Student: The target is the phosphopantetheine attachment site from an unclassified Oribacterium, possibly a single domain of the protein.

Target sequence: MEELIEILKDIDPDVDYETCDTLVEDGVLTSFEMVMLVTDINQRMGVSIAPEDILPENFSSAKKIYELIQKSRGE

Starting minibinder: SAERDVDALREEFLRLLRGLHDDPDATRAEAEAVRRRLSARIDRLRRRHPGDPEAQRTLRLIRHLMEFFLNDNAKRFPNQ

Modelled complex:
Amino acid sequence: MEELIEILKDIDPDVDYETCDTLVEDGVLTSFEMVMLVTDINQRMGVSIAPEDILPENFSSAKKIYELIQKSRGE
Amino acid sequence: SAERDVDALREEFLRLLRGLHDDPDATRAEAEAVRRRLSARIDRLRRRHPGDPEAQRTLRLIRHLMEFFLNDNAKRFPNQ
Repeated sequence: MEELIEILKDIDPDVDYETCDTLVEDGVLTSFEMVMLVTDINQRMGVSIAPEDILPENFSSAKKIYELIQKSRGE
Repeated sequence: SAERDVDALREEFLRLLRGLHDDPDATRAEAEAVRRRLSARIDRLRRRHPGDPEAQRTLRLIRHLMEFFLNDNAKRFPNQ
């Protein structure tokens, strides 16, 4: 979780990732930021997020993004 | 090596997409040129490294992310 928050802060340091659940709706994560985020997560955290899970609704909060990371580690 | 080839592609991929993202006047023709260029390079690397499952997985992801970005932005690119 700490690594994910560091990556997110590189995108926008002023967001409260513990509480915000509108990251996509608020424009914090556009499609380009989602591309950067997925590539950084896979590279820095050693995981492989499934392409079919790359959907805006899955990136609306840090909690949901972390669930994708856990899914990629487990299965 | 496959790792070096894929790293170079990833760098170009992000650079080209950032260019489209940052340019408010980017056209559909420019976006399609980016799609063509990246697709050709992805296909070349897939053929060059057929027995490398990690490279193949990464190339498939890069293609998906390219399509995700381009499709999401298709309505924003003016027809010029």

Tutor: Every structure and outcome here is a model's prediction, untested by experiment.

Student: Do F13W, L17I and L65A together make the binder less effective?

Tutor: Yes, far less, by prediction. Binder F13, L17 and L65 all rest against target V35, and the mutant has no reliable bound arrangement. Alanine probably leaves a gap, but any of the replacements could be responsible.

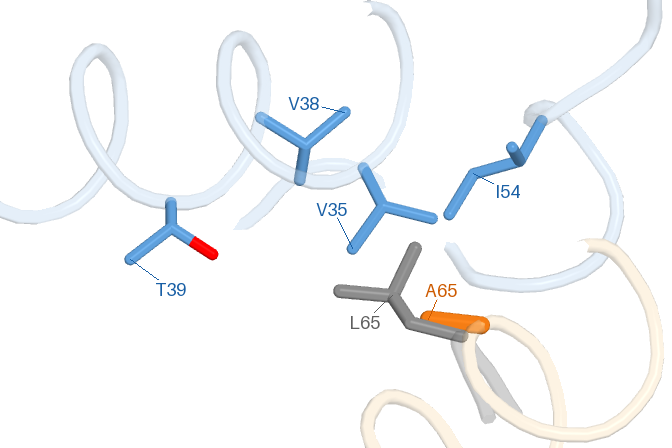
L65A beside target V35, V38, T39 and I54, with the old side chain gray, the new one orange and target residues blue. Each close-up shows one of several predicted models, with close polar atoms joined by dashes; the text goes by what most predictions agree on, which may be fewer bonds.

Student: Is the L65I, D72E mutant a stronger binder?

Tutor: No, it is predicted to be weaker. On helix 3, isoleucine keeps leucine's contacts with target V35 and V38 but misses I54. The longer glutamate still touches target S31 but loses aspartate's hydrogen bond. Both positions may need a precise shape.

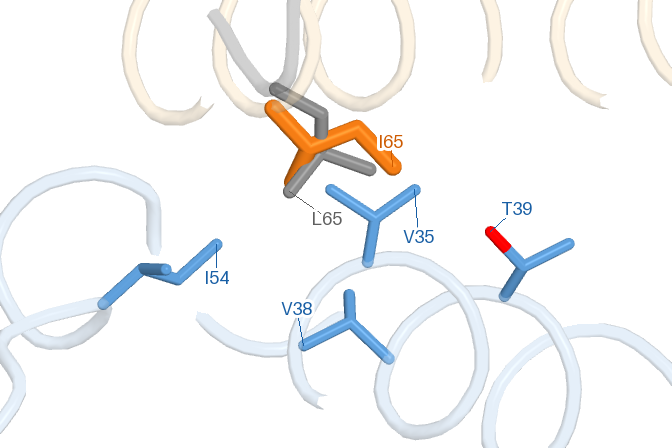
L65I with target V35, V38, T39 and I54.

Student: Should I expect L65F with F68L to boost binding?

Tutor: No, expect a steep decline, with no convincing complex modelled. Binder L65 fits against target V35, V38 and I54, and F68 against S31 and M34. The swap preserves composition, so where the bulk sits seems to matter.

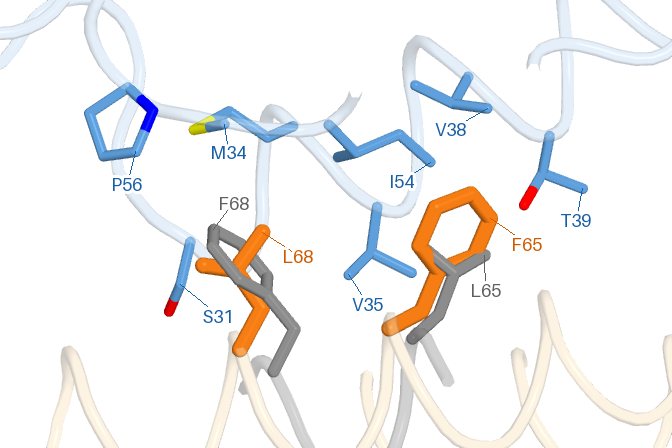
L65F and F68L with target S31, M34, V35, V38, T39, I54 and P56.

Student: Is R57K better, worse or the same as the parent sequence?

Tutor: About the same, as computed, so the parent sequence stays. Both side chains are positive and only graze target S48.

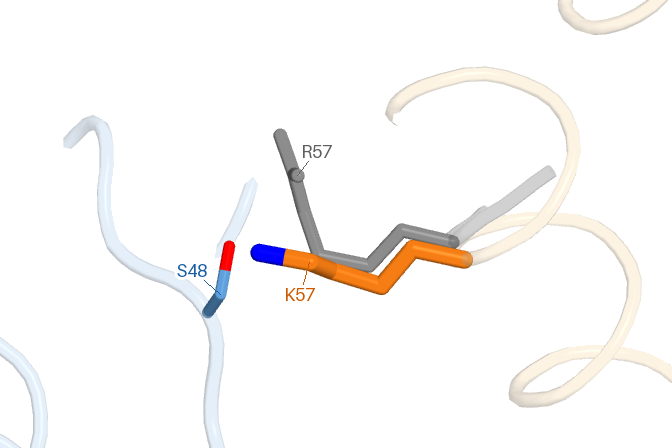
R57K near target S48.

Student: Say whether combining L14M, L61R and F69V hurts or helps.

Tutor: It hurts predicted binding badly, leaving no dependable complex. Binder L14 is peripheral, but L61 lies against target V38 and P51, and F69 against S31 and F32. Adding charge at 61 or losing the ring at 69 could each spoil that packing.

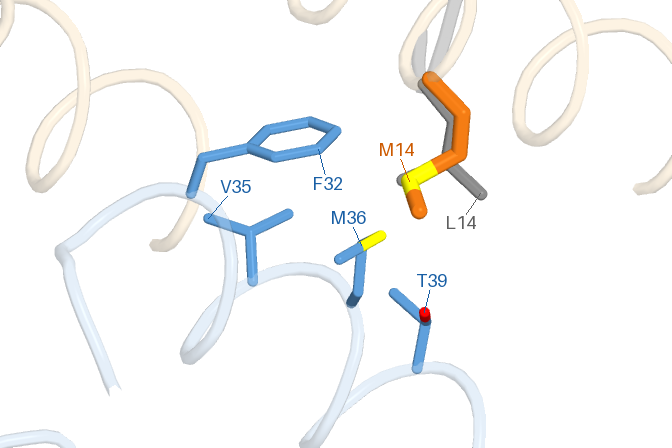
L14M, overlaid on the parent sequence's pose, with target F32, V35, M36 and T39.

Student: Give me a call on L17H: keep, cut or indifferent?

Tutor: Cut; predicted binding worsens sharply. Leucine on helix 1 nestles against target F32 and V35, while the histidine mutant finds no settled placement. This greasy patch probably suits a polar ring poorly.

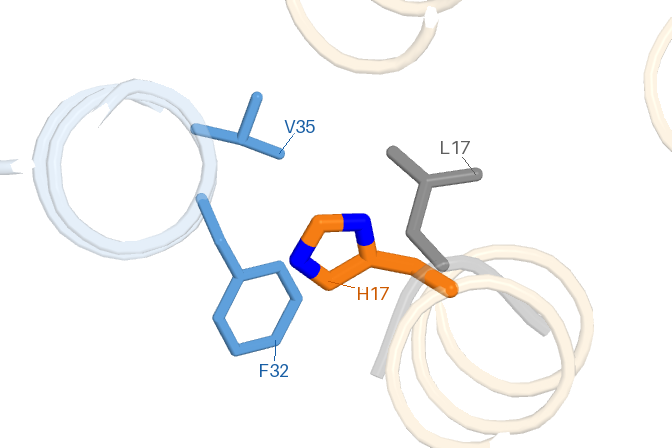
L17H, overlaid on the parent sequence's pose, with target F32 and V35.

Student: Does R10H with H64E weaken the binder?

Tutor: Yes, in the prediction. Binder R10 leans on target Q43, and histidine there forms hydrogen bonds to T39 and Q43. But E64 gives up H64's hydrogen bond to the target P51 backbone and its contact with I54, which may outweigh those gains.

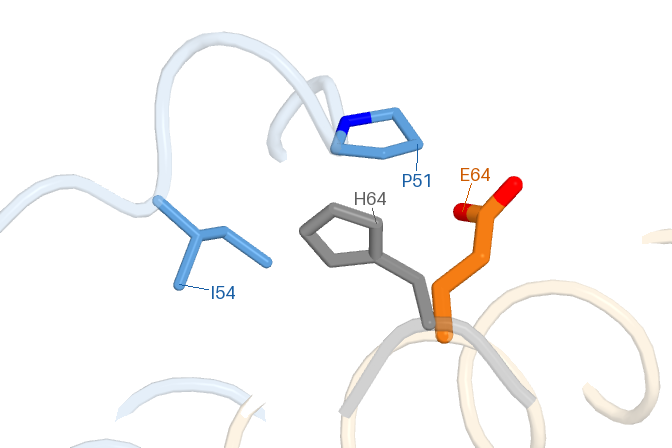
H64E with target P51 and I54.

Student: Does the H21S, L61Y mutant bind more strongly?

Tutor: No, it is modelled as weaker. Position 21 still touches target F32. Tyrosine keeps leucine's partners and adds hydrogen bonds to target N42 and the I49 backbone, yet binder H64 and L65 both lose target I54. The new bonds may come at the expense of neighboring packing, though H21S could also contribute.

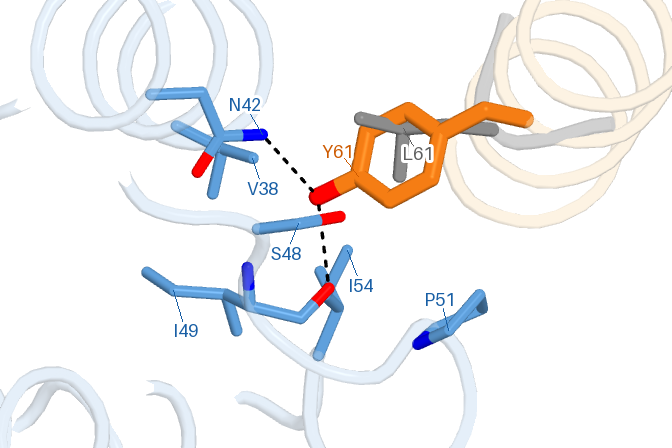
L61Y with target V38, N42, S48, I49, P51 and I54.

Student: Should I expect a boost from L14F, L17R and R18H?

Tutor: No, expect a large drop, with no credible docking. All three original residues face target F32, L14 only loosely. Charge at 17 is a plausible culprit given L17H, but it isn't isolated here.

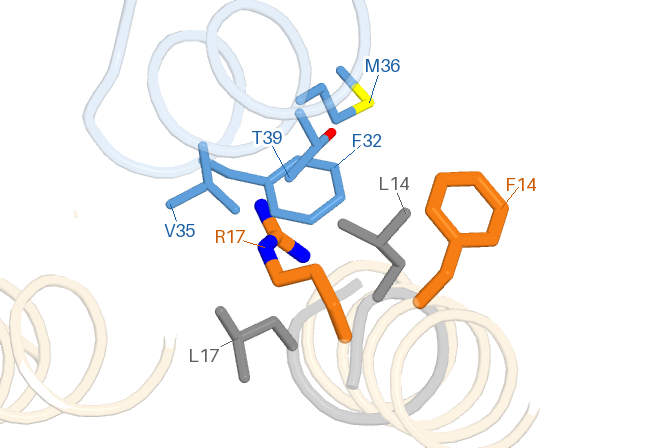
L17R and L14F, overlaid on the parent sequence's pose, with target F32, V35, M36 and T39.

Student: How does R60K compare with the parent sequence: better, worse or the same?

Tutor: Essentially the same in the model, so it isn't adopted. Neither side chain makes lasting contact with the target.

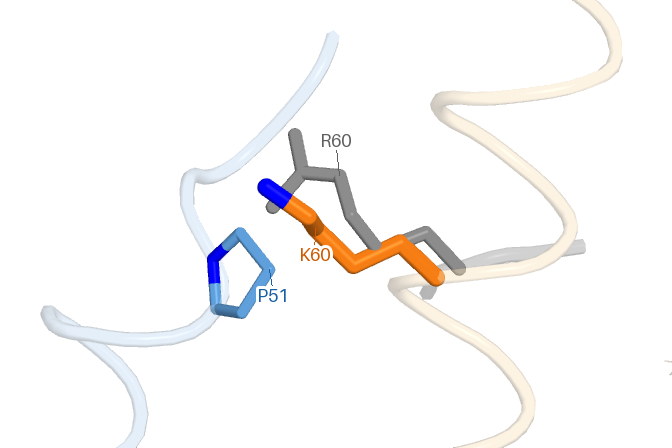
R60K near target P51.

Student: Does L14W with F69Q hurt or help?

Tutor: It hurts greatly, by prediction. Tryptophan reaches target M36, which leucine doesn't, while glutamine keeps F32 but loses S31. The binder shifts, separating its H64 from target I54 and breaking its N73 hydrogen bond to S31. Either replacement could cause that.

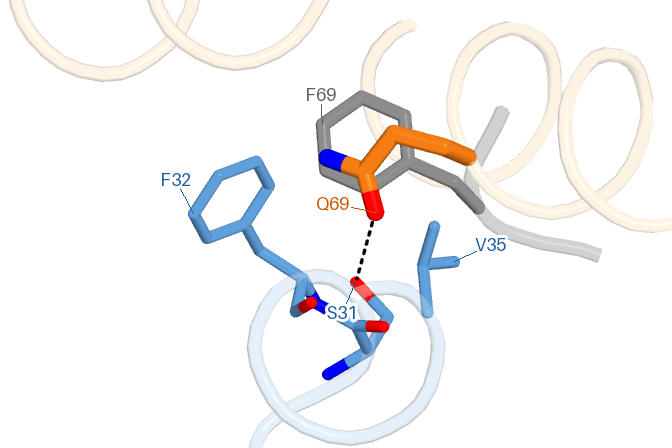
F69Q with target S31, F32 and V35.

Student: And F69E alone: keep, cut or indifferent?

Tutor: Cut; computed binding falls steeply and no trustworthy complex emerges. Glutamate puts a charge where phenylalanine meets target S31 and F32. With valine and glutamine also appearing in much poorer mutants, I infer that this spot prefers a large nonpolar ring.

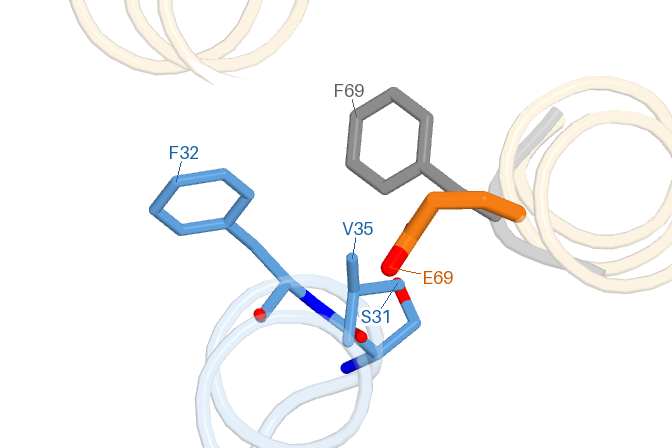
F69E, overlaid on the parent sequence's pose, with target S31, F32 and V35.

Student: Does L61A render the binder less effective?

Tutor: Yes, it is predicted to. Leucine covers target V38 and P51, and alanine is too short to hold either, suggesting that this hydrophobic contact is useful.

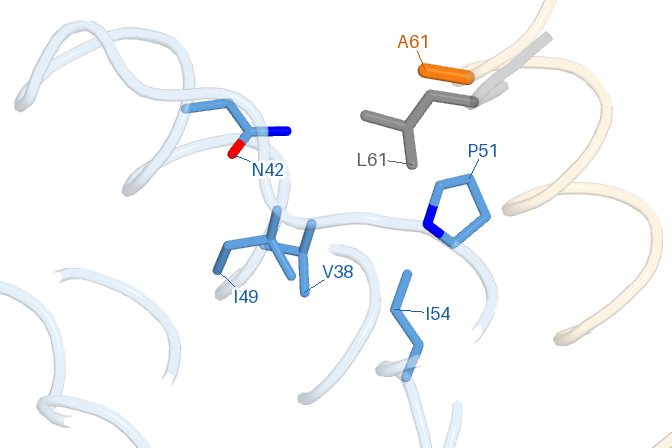
L61A with target V38, N42, I49, P51 and I54.

Student: Is the L65I, F68N, D72T mutant stronger?

Tutor: No, it is computed to be far weaker, without a well-defined complex. These consecutive turns of helix 3 normally cover the target from S31 and M34 across to I54. Losing the ring at 68 and the carboxylate at 72 may compound a poorer fit at 65.

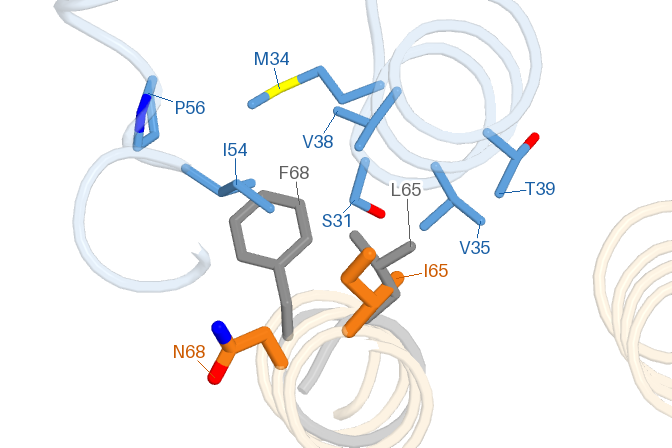
L65I and F68N, overlaid on the parent sequence's pose, with target S31, M34, V35, V38, T39, I54 and P56.

Student: Should I expect I62F to boost binding?

Tutor: Yes, a boost is likely, and this becomes the parent sequence. Isoleucine makes no persistent target contact, whereas phenylalanine reaches T39, probably filling unused space. Binder R10 also gains a hydrogen bond to target N42, though L17 slips off V35.

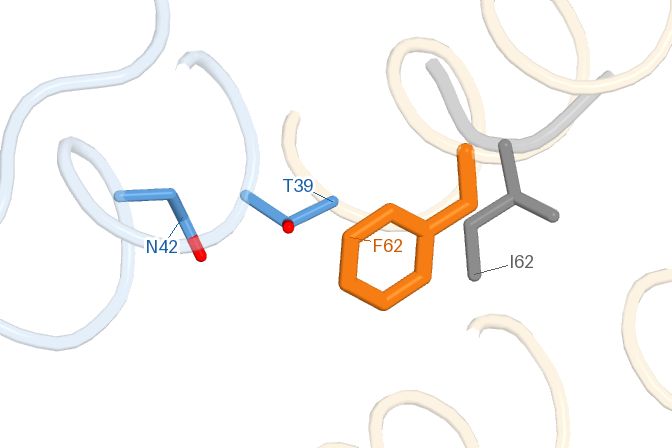
I62F with target T39 and N42.

Student: Is T58N, L61F, F68W better, worse or the same as that parent sequence?

Tutor: About the same by prediction, so it isn't carried forward. N58 hydrogen bonds to target N42, which threonine only brushes. F61 adds target T39 and N42, and W68 trades S31 for V35. But binder R10 and H64 lose their hydrogen bonds to target N42 and P51, so gains and losses may cancel.

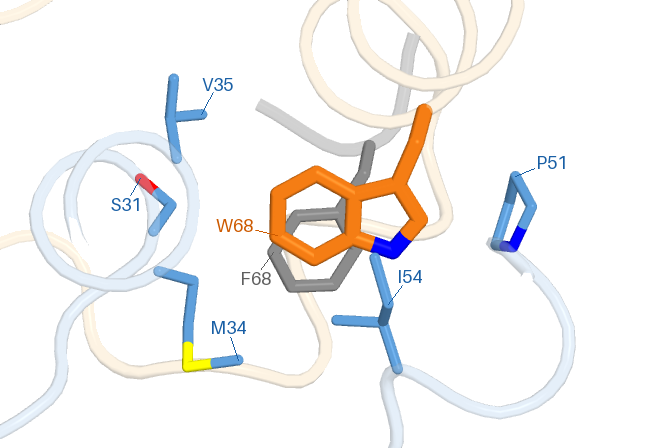
F68W with target S31, M34, V35, P51 and I54.

Student: Say whether E3R with R28E hurts or helps.

Tutor: It helps predicted binding, and both join the parent sequence. Neither position, on helices 1 and 2, engages the target before or after. Binder R10 exchanges target N42 for a hydrogen bond to T39 and a salt bridge with D40, while binder N73 lets go of S31. The contacts don't explain how these distant replacements act.

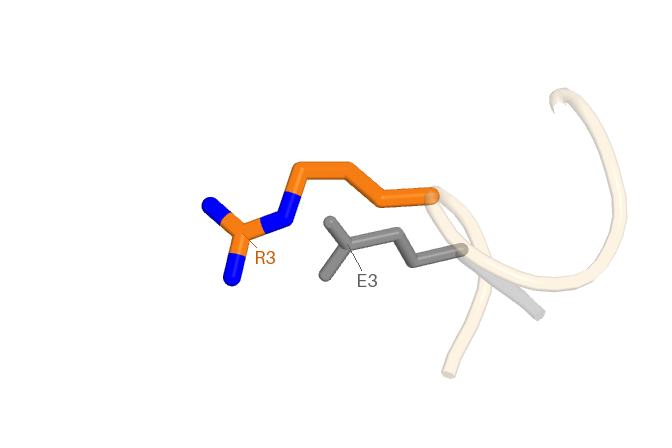
E3R, with no target residue close enough to draw.

Student: Your call on F13M: keep, cut or indifferent?

Tutor: Keep; modelled binding improves, giving a new parent sequence. Phenylalanine presses on target V35, while methionine only skims V35 and T39. Binder F62 gains contact with target N42, so a slimmer, flexible side chain may let its neighbors settle better.

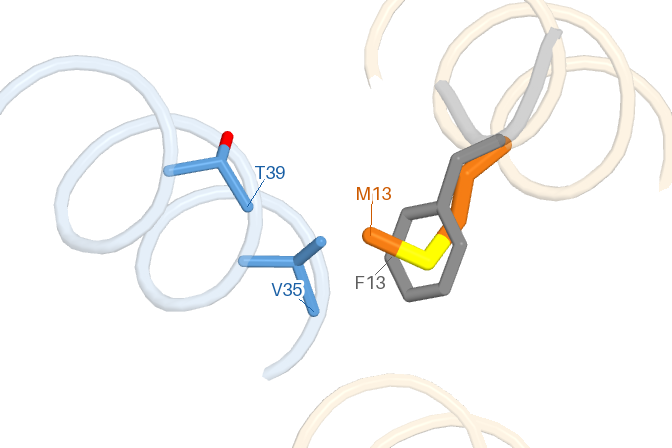
F13M with target V35 and T39.

Student: Do T58S, N73L and F77R make the binder less effective?

Tutor: No, more effective by prediction, and all are kept. In the parent sequence, T58 hydrogen bonds to target S48; serine bonds to N42 instead. Positions 73 and 77 stay clear of the target either way, and binder R10 adds a hydrogen bond to the target M36 backbone. No single replacement can be credited.

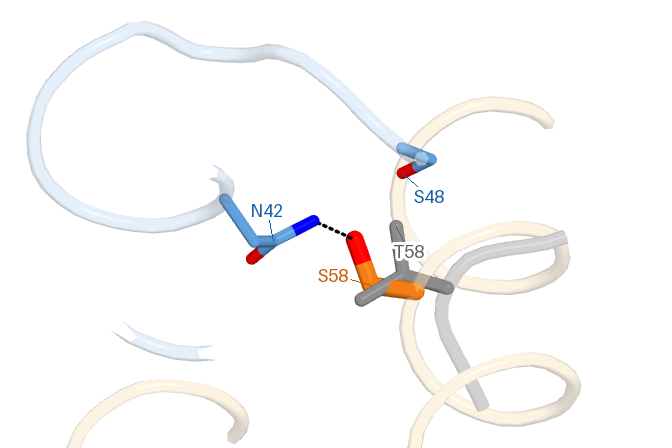
T58S with target N42 and S48.

Student: Which design comes out best overall?

Tutor: That last one, carrying E3R, F13M, R28E, T58S, I62F, N73L and F77R. It is predicted to bind far better than the start, with a confidently modelled interface.

Final sequence: SARRDVDALREEMLRLLRGLHDDPDATEAEAEAVRRRLSARIDRLRRRHPGDPEAQRSLRLFRHLMEFFLNDLAKRRPNQ

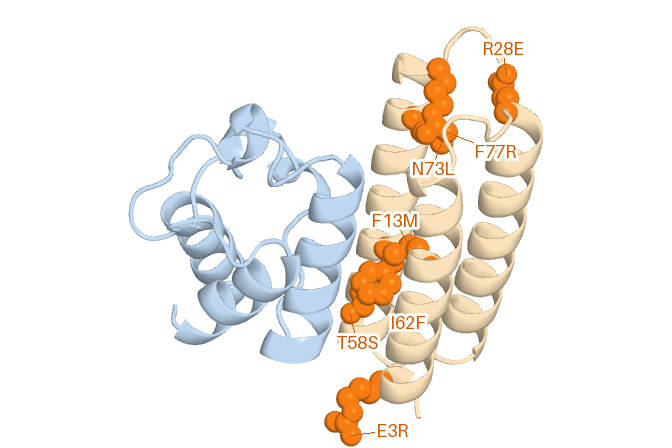
The final complex, with the target pale blue, the binder pale orange and side chains that differ from the start as orange spheres.

Student: What does this target want from a binder?

Tutor: The predictions favor a well-fitted hydrophobic center on helices 1 and 3. Binder L14, L17 and F69 surround target F32, L61 and L65 cover V38, and F68 meets M34 and I54. Phenylalanine is favored at 62, reaching target T39, and methionine over phenylalanine at 13.

Around that center, they favor polar partners: binder R10 for target T39, D40 and Q43, S58 for N42, H64 for the P51 backbone and D72 for S31. Lysine serves about as well as arginine at 57 and 60.

The clearest things to avoid are a polar residue at 17, a negative charge at 69 and a tiny side chain at 61. Reshaping 65 also looks risky, although it is only changed alongside other positions. Extra hydrogen bonds don't seem to pay when established contacts are lost.